Interviewer: What surface of the target does this nanobody cover?

Designer: On the target, an arthropod protein kinase domain-containing protein, it covers a helix bearing acidic and hydrophobic side chains, the loop after it, and neighboring strands. All structures and binding effects here are computed, not measured.

Interviewer: The target sequence is: MIYVDETDPIDENEEPPFQPRNVHVKKTNPTVEYTLGEELGRGKFGVVRLCFEKKSKKKLAAKFIKTISSQDRKDVEREVEIMCALQHPRLLQLYDAFDDGKNQMCLIMEW

The starting binder is: QVQLVESGGGLVQAGGSLRLSCAASGSTSDIVLMGWYRQAPGKQRDFLAVILNKYTTNYADSVKGRFTISRDNAKNTAYLQMNSLKVEDTAVYYCAAISRTEGGKEYWGQGTQVTVSS

Predicted structure:
Amino acid sequence: MIYVDETDPIDENEEPPFQPRNVHVKKTNPTVEYTLGEELGRGKFGVVRLCFEKKSKKKLAAKFIKTISSQDRKDVEREVEIMCALQHPRLLQLYDAFDDGKNQMCLIMEW
Amino acid sequence: QVQLVESGGGLVQAGGSLRLSCAASGSTSDIVLMGWYRQAPGKQRDFLAVILNKYTTNYADSVKGRFTISRDNAKNTAYLQMNSLKVEDTAVYYCAAISRTEGGKEYWGQGTQVTVSS
């Protein structure tokens, strides 16, 4: 039979509901929990490196973001909050986050 | 409710540049993502770029290095800077936005035509 009613968005189809991680910014260095590897990319605001979670050996990406000002930190903290609740097929999923008080923050992402 | 209006399209020679704008109005404080797509005649809509903020963007391989997405949250506007345009870039360009409310509802503009002549 023809299914005529349609209100769906373009992307579907992972199993609903998705399971966002409950990520909070940790005040430690990411190397406590992750082994860092080769640089995967570099941009204006930071660098992305390969990394592995020590407990699980899970392959992940570590995005290091320059946070020179307190406003930079607030902006990145806001991103963490948004990404915990957001699943989008064109964005990597947030896995973990770190701010050890230096001039950078680290976001761990699934790929 | 969010409304999106694209502007900046038009006719341009190959090798040239255009900057598209997408102005959002309405409940704009709930917008978390903005993005650009395009659709050429007879083809499916293609993803081009998406932006969360200046730290977090993604691009289709076909436009990396030529197109740059940016966002001005004070103006609730997303931009697509398109350089080194090719005839193959001819399409209707659509802006999209995702709101954190209403279950992550997607909003789309009506599109703006870009025509690249040889």

Numbering is sequential along each chain, not by an antibody scheme. Does L33Q strengthen or weaken the complex?

Designer: Binder Leu33, in CDR1, rests against target Leu86, His88 and Leu91. The substitution is predicted to do neither, so the starting design remains the incumbent, our best so far. Glutamine hydrogen-bonds to the target backbone at Arg90 and Leu92, but the pose shifts and other contacts with Arg90 disappear, probably cancelling the gain.

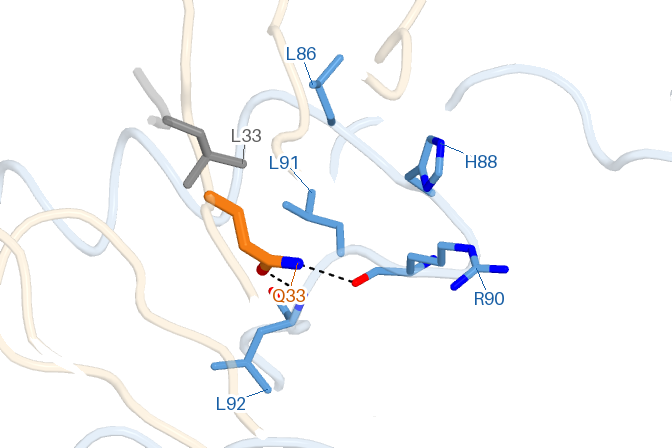
L33Q beside target Leu86, His88 and Arg90 to Leu92, with the old side chain gray, the new one orange and target residues blue. Only one of the repeated predictions is pictured each time, with dashes for its possible hydrogen bonds; a bond that most other predictions lack is treated as absent in the text.

Interviewer: I'm deciding whether to order N58Y. Does it bind better or worse than the incumbent?

Designer: Binder Asn58, in CDR2, touches target Arg90 and hydrogen-bonds to its backbone. Far worse; predicted binding drops. No reliable pose emerges, perhaps because a bulky ring cannot reproduce that short polar link.

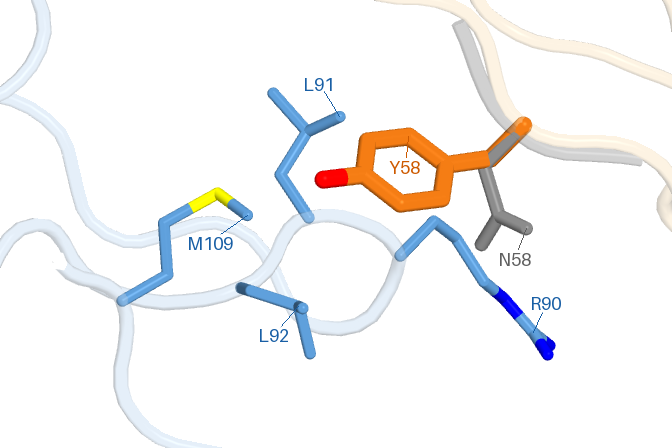
N58Y overlaid on the earlier pose, near target Arg90, Leu91, Leu92 and Met109.

Interviewer: Up, down or flat: how does Y55K affect binding?

Designer: Binder Tyr55, in CDR2, nestles among target Phe45, Ile65 and Val76, with a backbone hydrogen bond to Lys63. Sharply down, by prediction. The binder's placement becomes uncertain; lysine probably suits that hydrophobic patch poorly.

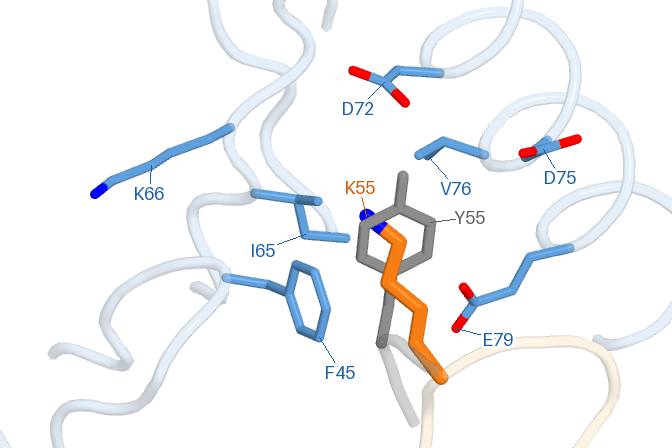
Y55K overlaid on the earlier pose, near target Phe45, Ile65 and Val76.

Interviewer: Do N53D, K54R and Y55N together strengthen or weaken the complex?

Designer: In the binder's CDR2, Asn53 hydrogen-bonds to target Glu79, while Lys54 and Tyr55 touch target Phe45. They weaken the modelled complex greatly, leaving no dependable pose. Losing the ring or putting an acid beside Glu79 could be responsible, but neither is isolated.

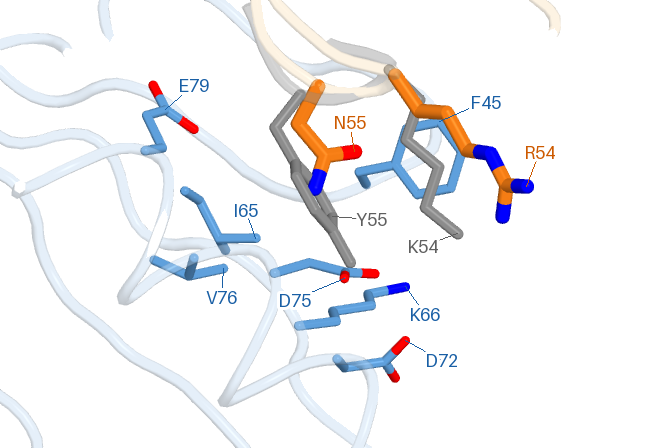
Y55N and K54R overlaid on the earlier pose, near target Phe45, Asp75 and Glu79.

Interviewer: If I order L52K, should I expect better or worse binding?

Designer: Binder Leu52, in CDR2, lies against Glu79 and Met83 on the target helix. Far worse, the prediction says, with no settled pose. Burying a charge beside methionine probably costs more than the nearby acid repays.

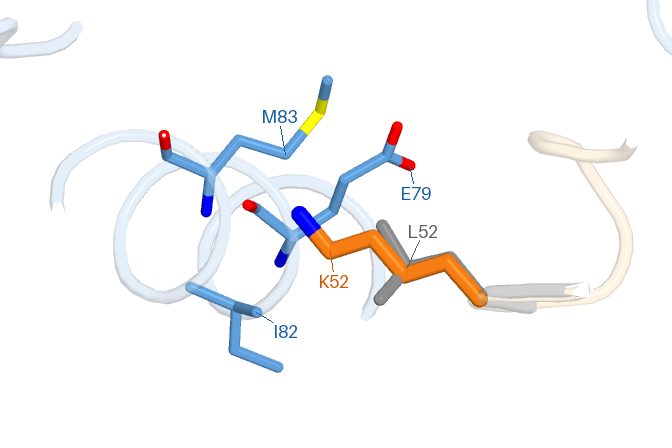
L52K overlaid on the earlier pose, near target Glu79, Ile82 and Met83.

Interviewer: Up, down or flat for T56R?

Designer: Binder Thr56, in CDR2, hydrogen-bonds to target Lys63 and Glu79. Predicted binding goes down. There is no trustworthy pose, though arginine may break those bonds and repel Lys63.

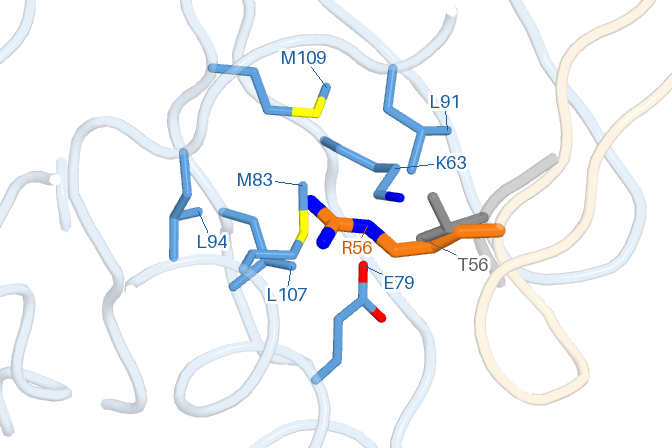
T56R overlaid on the earlier pose, near target Lys63, Glu79 and Met83.

Interviewer: Does L52N strengthen or weaken the complex?

Designer: This again replaces the binder leucine against target Glu79 and Met83. It weakens the predicted complex severely, and the pose is unresolved. Since charged and neutral polar replacements both lose, the site seems to need hydrophobic packing.

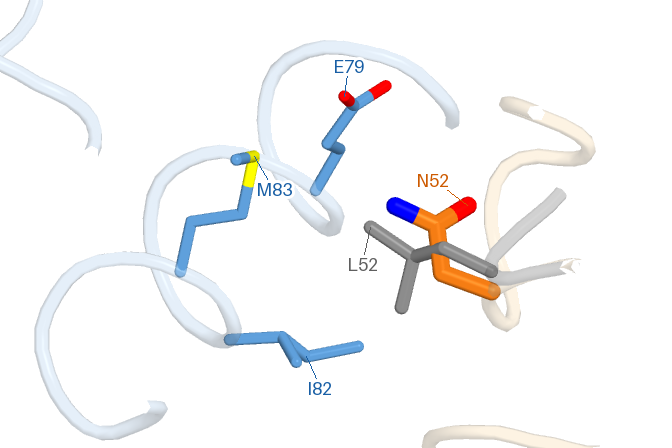
L52N overlaid on the earlier pose, near target Glu79, Ile82 and Met83.

Interviewer: I'm considering ordering T56Y. Better or worse than the incumbent?

Designer: It removes the binder threonine bonded to target Lys63 and Glu79. Far better; predicted binding improves, and this becomes the incumbent. Tyr56 reaches target Met83, Leu91 and Leu92, hydrogen-bonds to the backbone of Arg90 and Leu92, and has a backbone bond to Glu79. A buried ring with a satisfied hydroxyl probably outweighs the packing lost at binder Leu33 and Asn58.

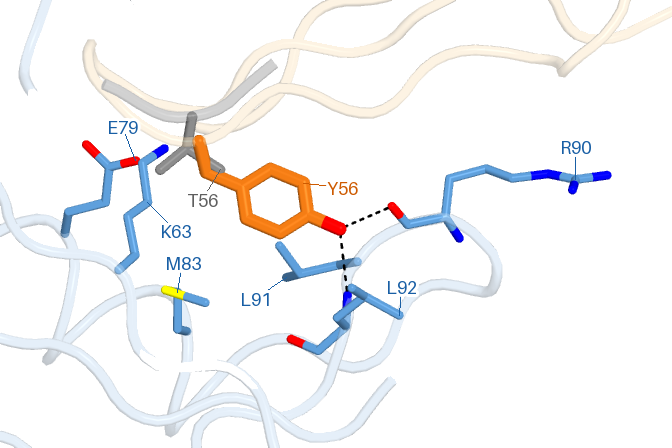
T56Y among target Lys63, Glu79, Met83, Arg90, Leu91 and Leu92.

Interviewer: Up, down or flat: what does R100I do?

Designer: Binder Arg100, in CDR3, has no stable target contact in the incumbent. Flat, as computed, so it isn't kept. Isoleucine only grazes target Ile82 and Ala85, apparently too lightly to matter.

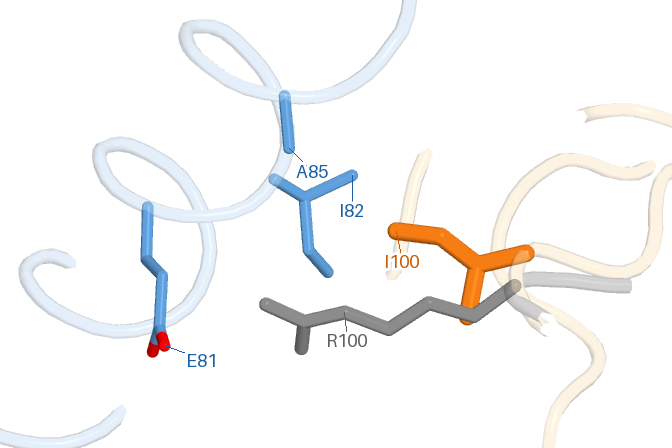
R100I near target Glu81, Ile82 and Ala85.

Interviewer: Do Y55F, Y56T and I98V strengthen or weaken the complex?

Designer: Binder Tyr55 occupies the target's Phe45 patch, Tyr56 spans its helix and loop, and Ile98, in CDR3, touches target His88. They weaken it in the prediction. The pose shifts: phenylalanine holds the patch, valine only brushes the loop, and threonine regains its old bonds without the ring's packing. Undoing the tyrosine gain at 56 is the likeliest cause.

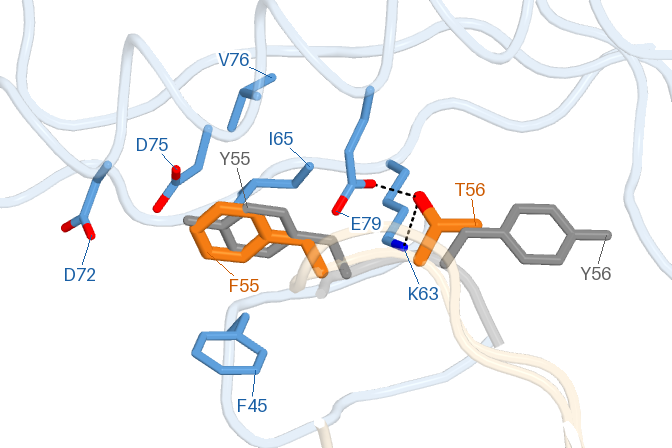
Y55F and Y56T near target Phe45, Lys63, Ile65 and Glu79.

Interviewer: Would Y56H be a better or worse binder to order?

Designer: Binder Tyr56 contacts target Met83, Leu91 and Leu92 and bonds to the loop backbone. Far worse; expected binding drops. Histidine sits against target Lys63, Glu79 and Met83 and hydrogen-bonds to Glu79, but seems too short to reach the loop.

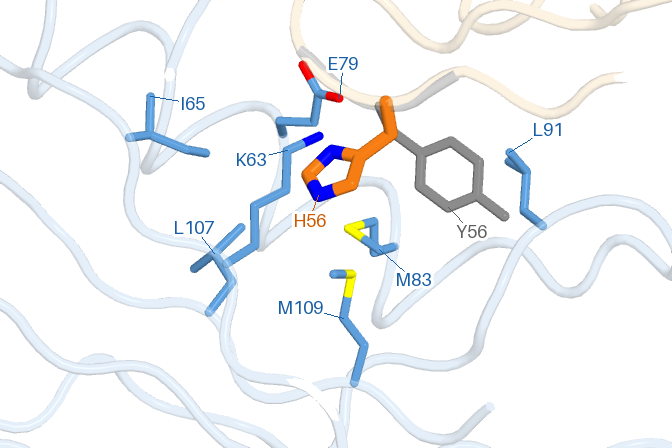
Y56H near target Lys63, Glu79, Met83 and Leu91.

Interviewer: Up, down or flat for L52R, Y56F and I98K together?

Designer: Binder Leu52 touches target Glu79, Ile82 and Met83; binder Tyr56 bonds to the loop, where Ile98 meets target His88. Steeply down in the prediction, without a credible pose. Charge at 52 is a suspect, though the missing hydroxyl and new lysine may contribute.

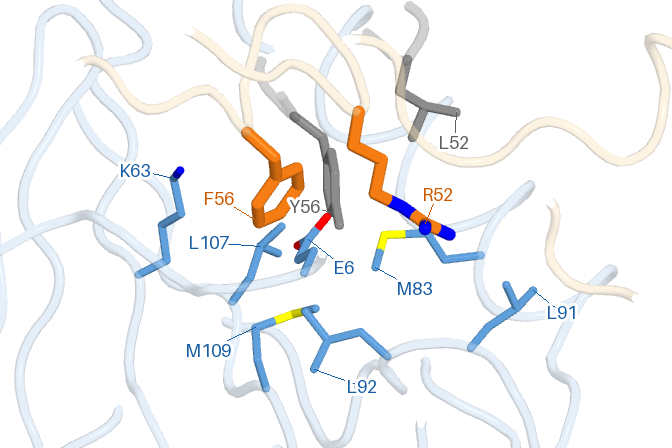
Y56F and L52R near target Lys63, Met83, Leu91 and Leu92.

Interviewer: Do V32Y, Y55N and Y56W strengthen or weaken the complex?

Designer: Binder Val32, in CDR1, touches target Ile82, while the binder tyrosines cover the target's Phe45 and Met83 patches. They are predicted to weaken it greatly, and no clear pose results. Crowding by larger rings, or losing the ring at 55, could explain it.

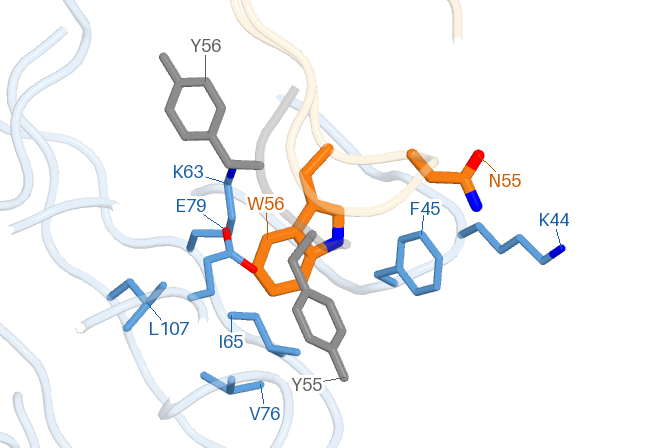
Y56W and Y55N near target Phe45, Lys63, Val76 and Glu79.

Interviewer: Suppose I order Y55L, Y56R and R100E together. Better or worse?

Designer: The same binder tyrosines cover those patches, and binder Arg100 has no lasting partner. Far worse; computed binding drops, with no convincing placement. Removing both rings probably strips out the core of the interface, though the substitutions can't be separated.

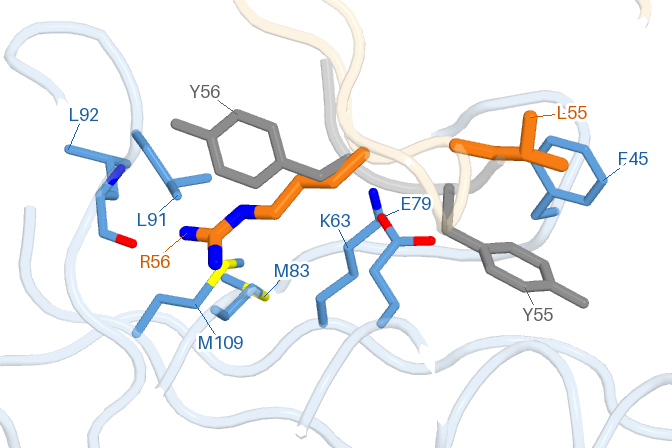
Y56R and Y55L overlaid on the earlier pose, near target Phe45, Glu79 and Met83.

Interviewer: Up, down or flat with I98Q?

Designer: Binder Ile98 leans on target His88. Predicted binding is flat, so isoleucine stays. Glutamine touches target Leu86 and His88 and hydrogen-bonds to the backbone of Gln87. That bond may merely repay the cost of taking an amide out of water.

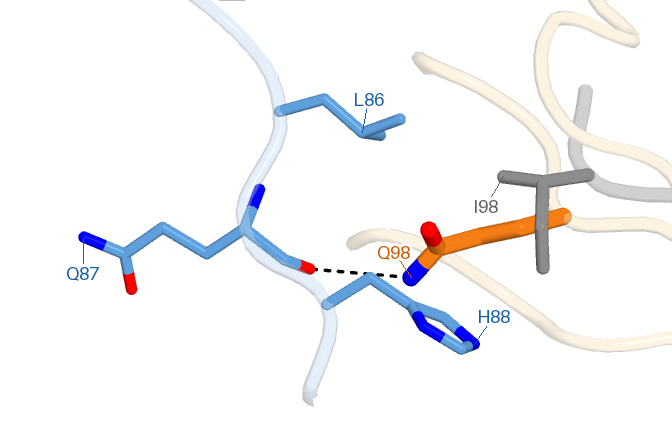
I98Q beside target Leu86, Gln87 and His88.

Interviewer: Does N53M strengthen or weaken the complex?

Designer: In the incumbent, binder Asn53 rests against target Glu79. The substitution strengthens the modelled complex and is carried forward. Methionine lies along target Glu79 and Ile82, with a backbone hydrogen bond to Glu79, probably burying more of the helix's nonpolar surface.

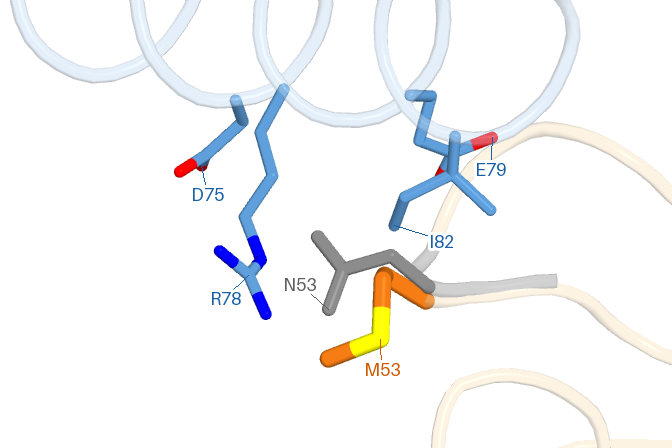
N53M beside target Asp75, Arg78, Glu79 and Ile82.

Interviewer: I'm weighing an order for K54R, Y55F and R100I together. Better or worse than the incumbent?

Designer: Binder Lys54 touches target Phe45 and forms a salt bridge with Asp75. Binder Tyr55 fills its patch, and Arg100 now skims target Arg78, Ile82 and Ala85. Better; predicted binding improves, and all three are kept. Arg54 forms salt bridges with target Asp72 and Asp75, Phe55 retains tyrosine's contacts, and Ile100 settles against target Ala85 and Leu86. The extra charge pairing and packing may both help, but no single substitution can take credit.

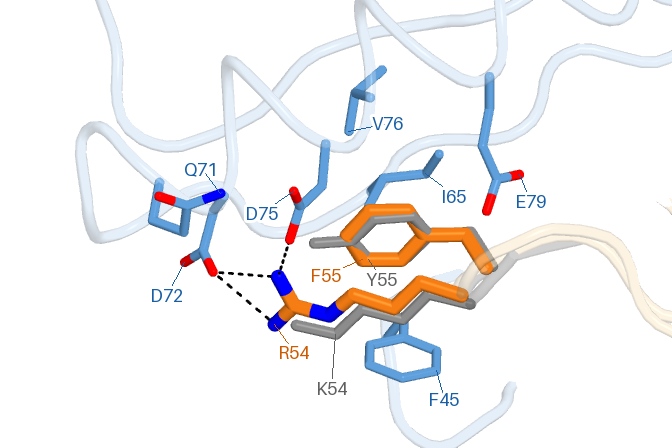
Y55F and K54R near target Phe45, Ile65, Asp72, Asp75 and Val76.

Interviewer: Which design comes out best overall?

Designer: The one carrying N53M, K54R, Y55F, T56Y and R100I. It is predicted to bind far better than the start, with a confidently modelled interface.

Its sequence is: QVQLVESGGGLVQAGGSLRLSCAASGSTSDIVLMGWYRQAPGKQRDFLAVILMRFYTNYADSVKGRFTISRDNAKNTAYLQMNSLKVEDTAVYYCAAISITEGGKEYWGQGTQVTVSS

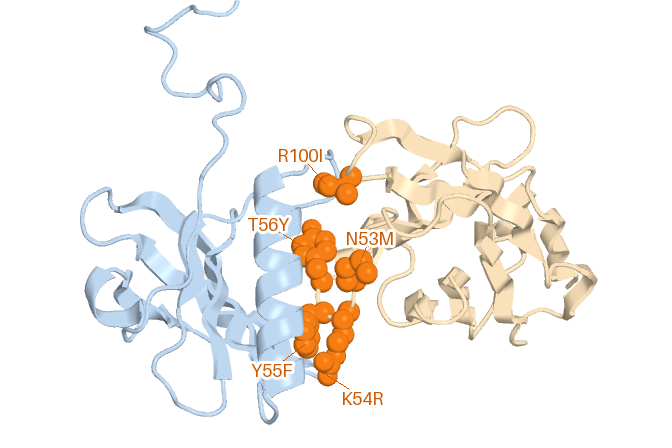
The whole final complex, with the target pale blue, the binder pale orange and side chains that differ from the start as orange spheres.

Interviewer: So what does this target want from a binder?

Designer: The predictions favor an interface carried by CDR2. Binder position 56 wants tyrosine, whose ring covers target Met83, Leu91 and Leu92 while its hydroxyl reaches the loop backbone. Position 55 wants an aromatic ring against target Phe45, Ile65 and Val76, and there the hydroxyl seems dispensable. Leucine at 52 and methionine at 53 suit the helix's hydrophobic face, while the binder backbone from 53 to 56 hydrogen-bonds to target Glu79. Asparagine at 58 keeps a link to the backbone of target Arg90.

Arginine at 54, facing the helix's aspartates, and isoleucine at 100 are favored only as part of a combination. Extra hydrogen bonds from glutamine at 33 or 98 bring no predicted gain. The predictions argue against polar or charged residues at 52, lysine at 55, histidine or arginine at 56, and tyrosine at 58.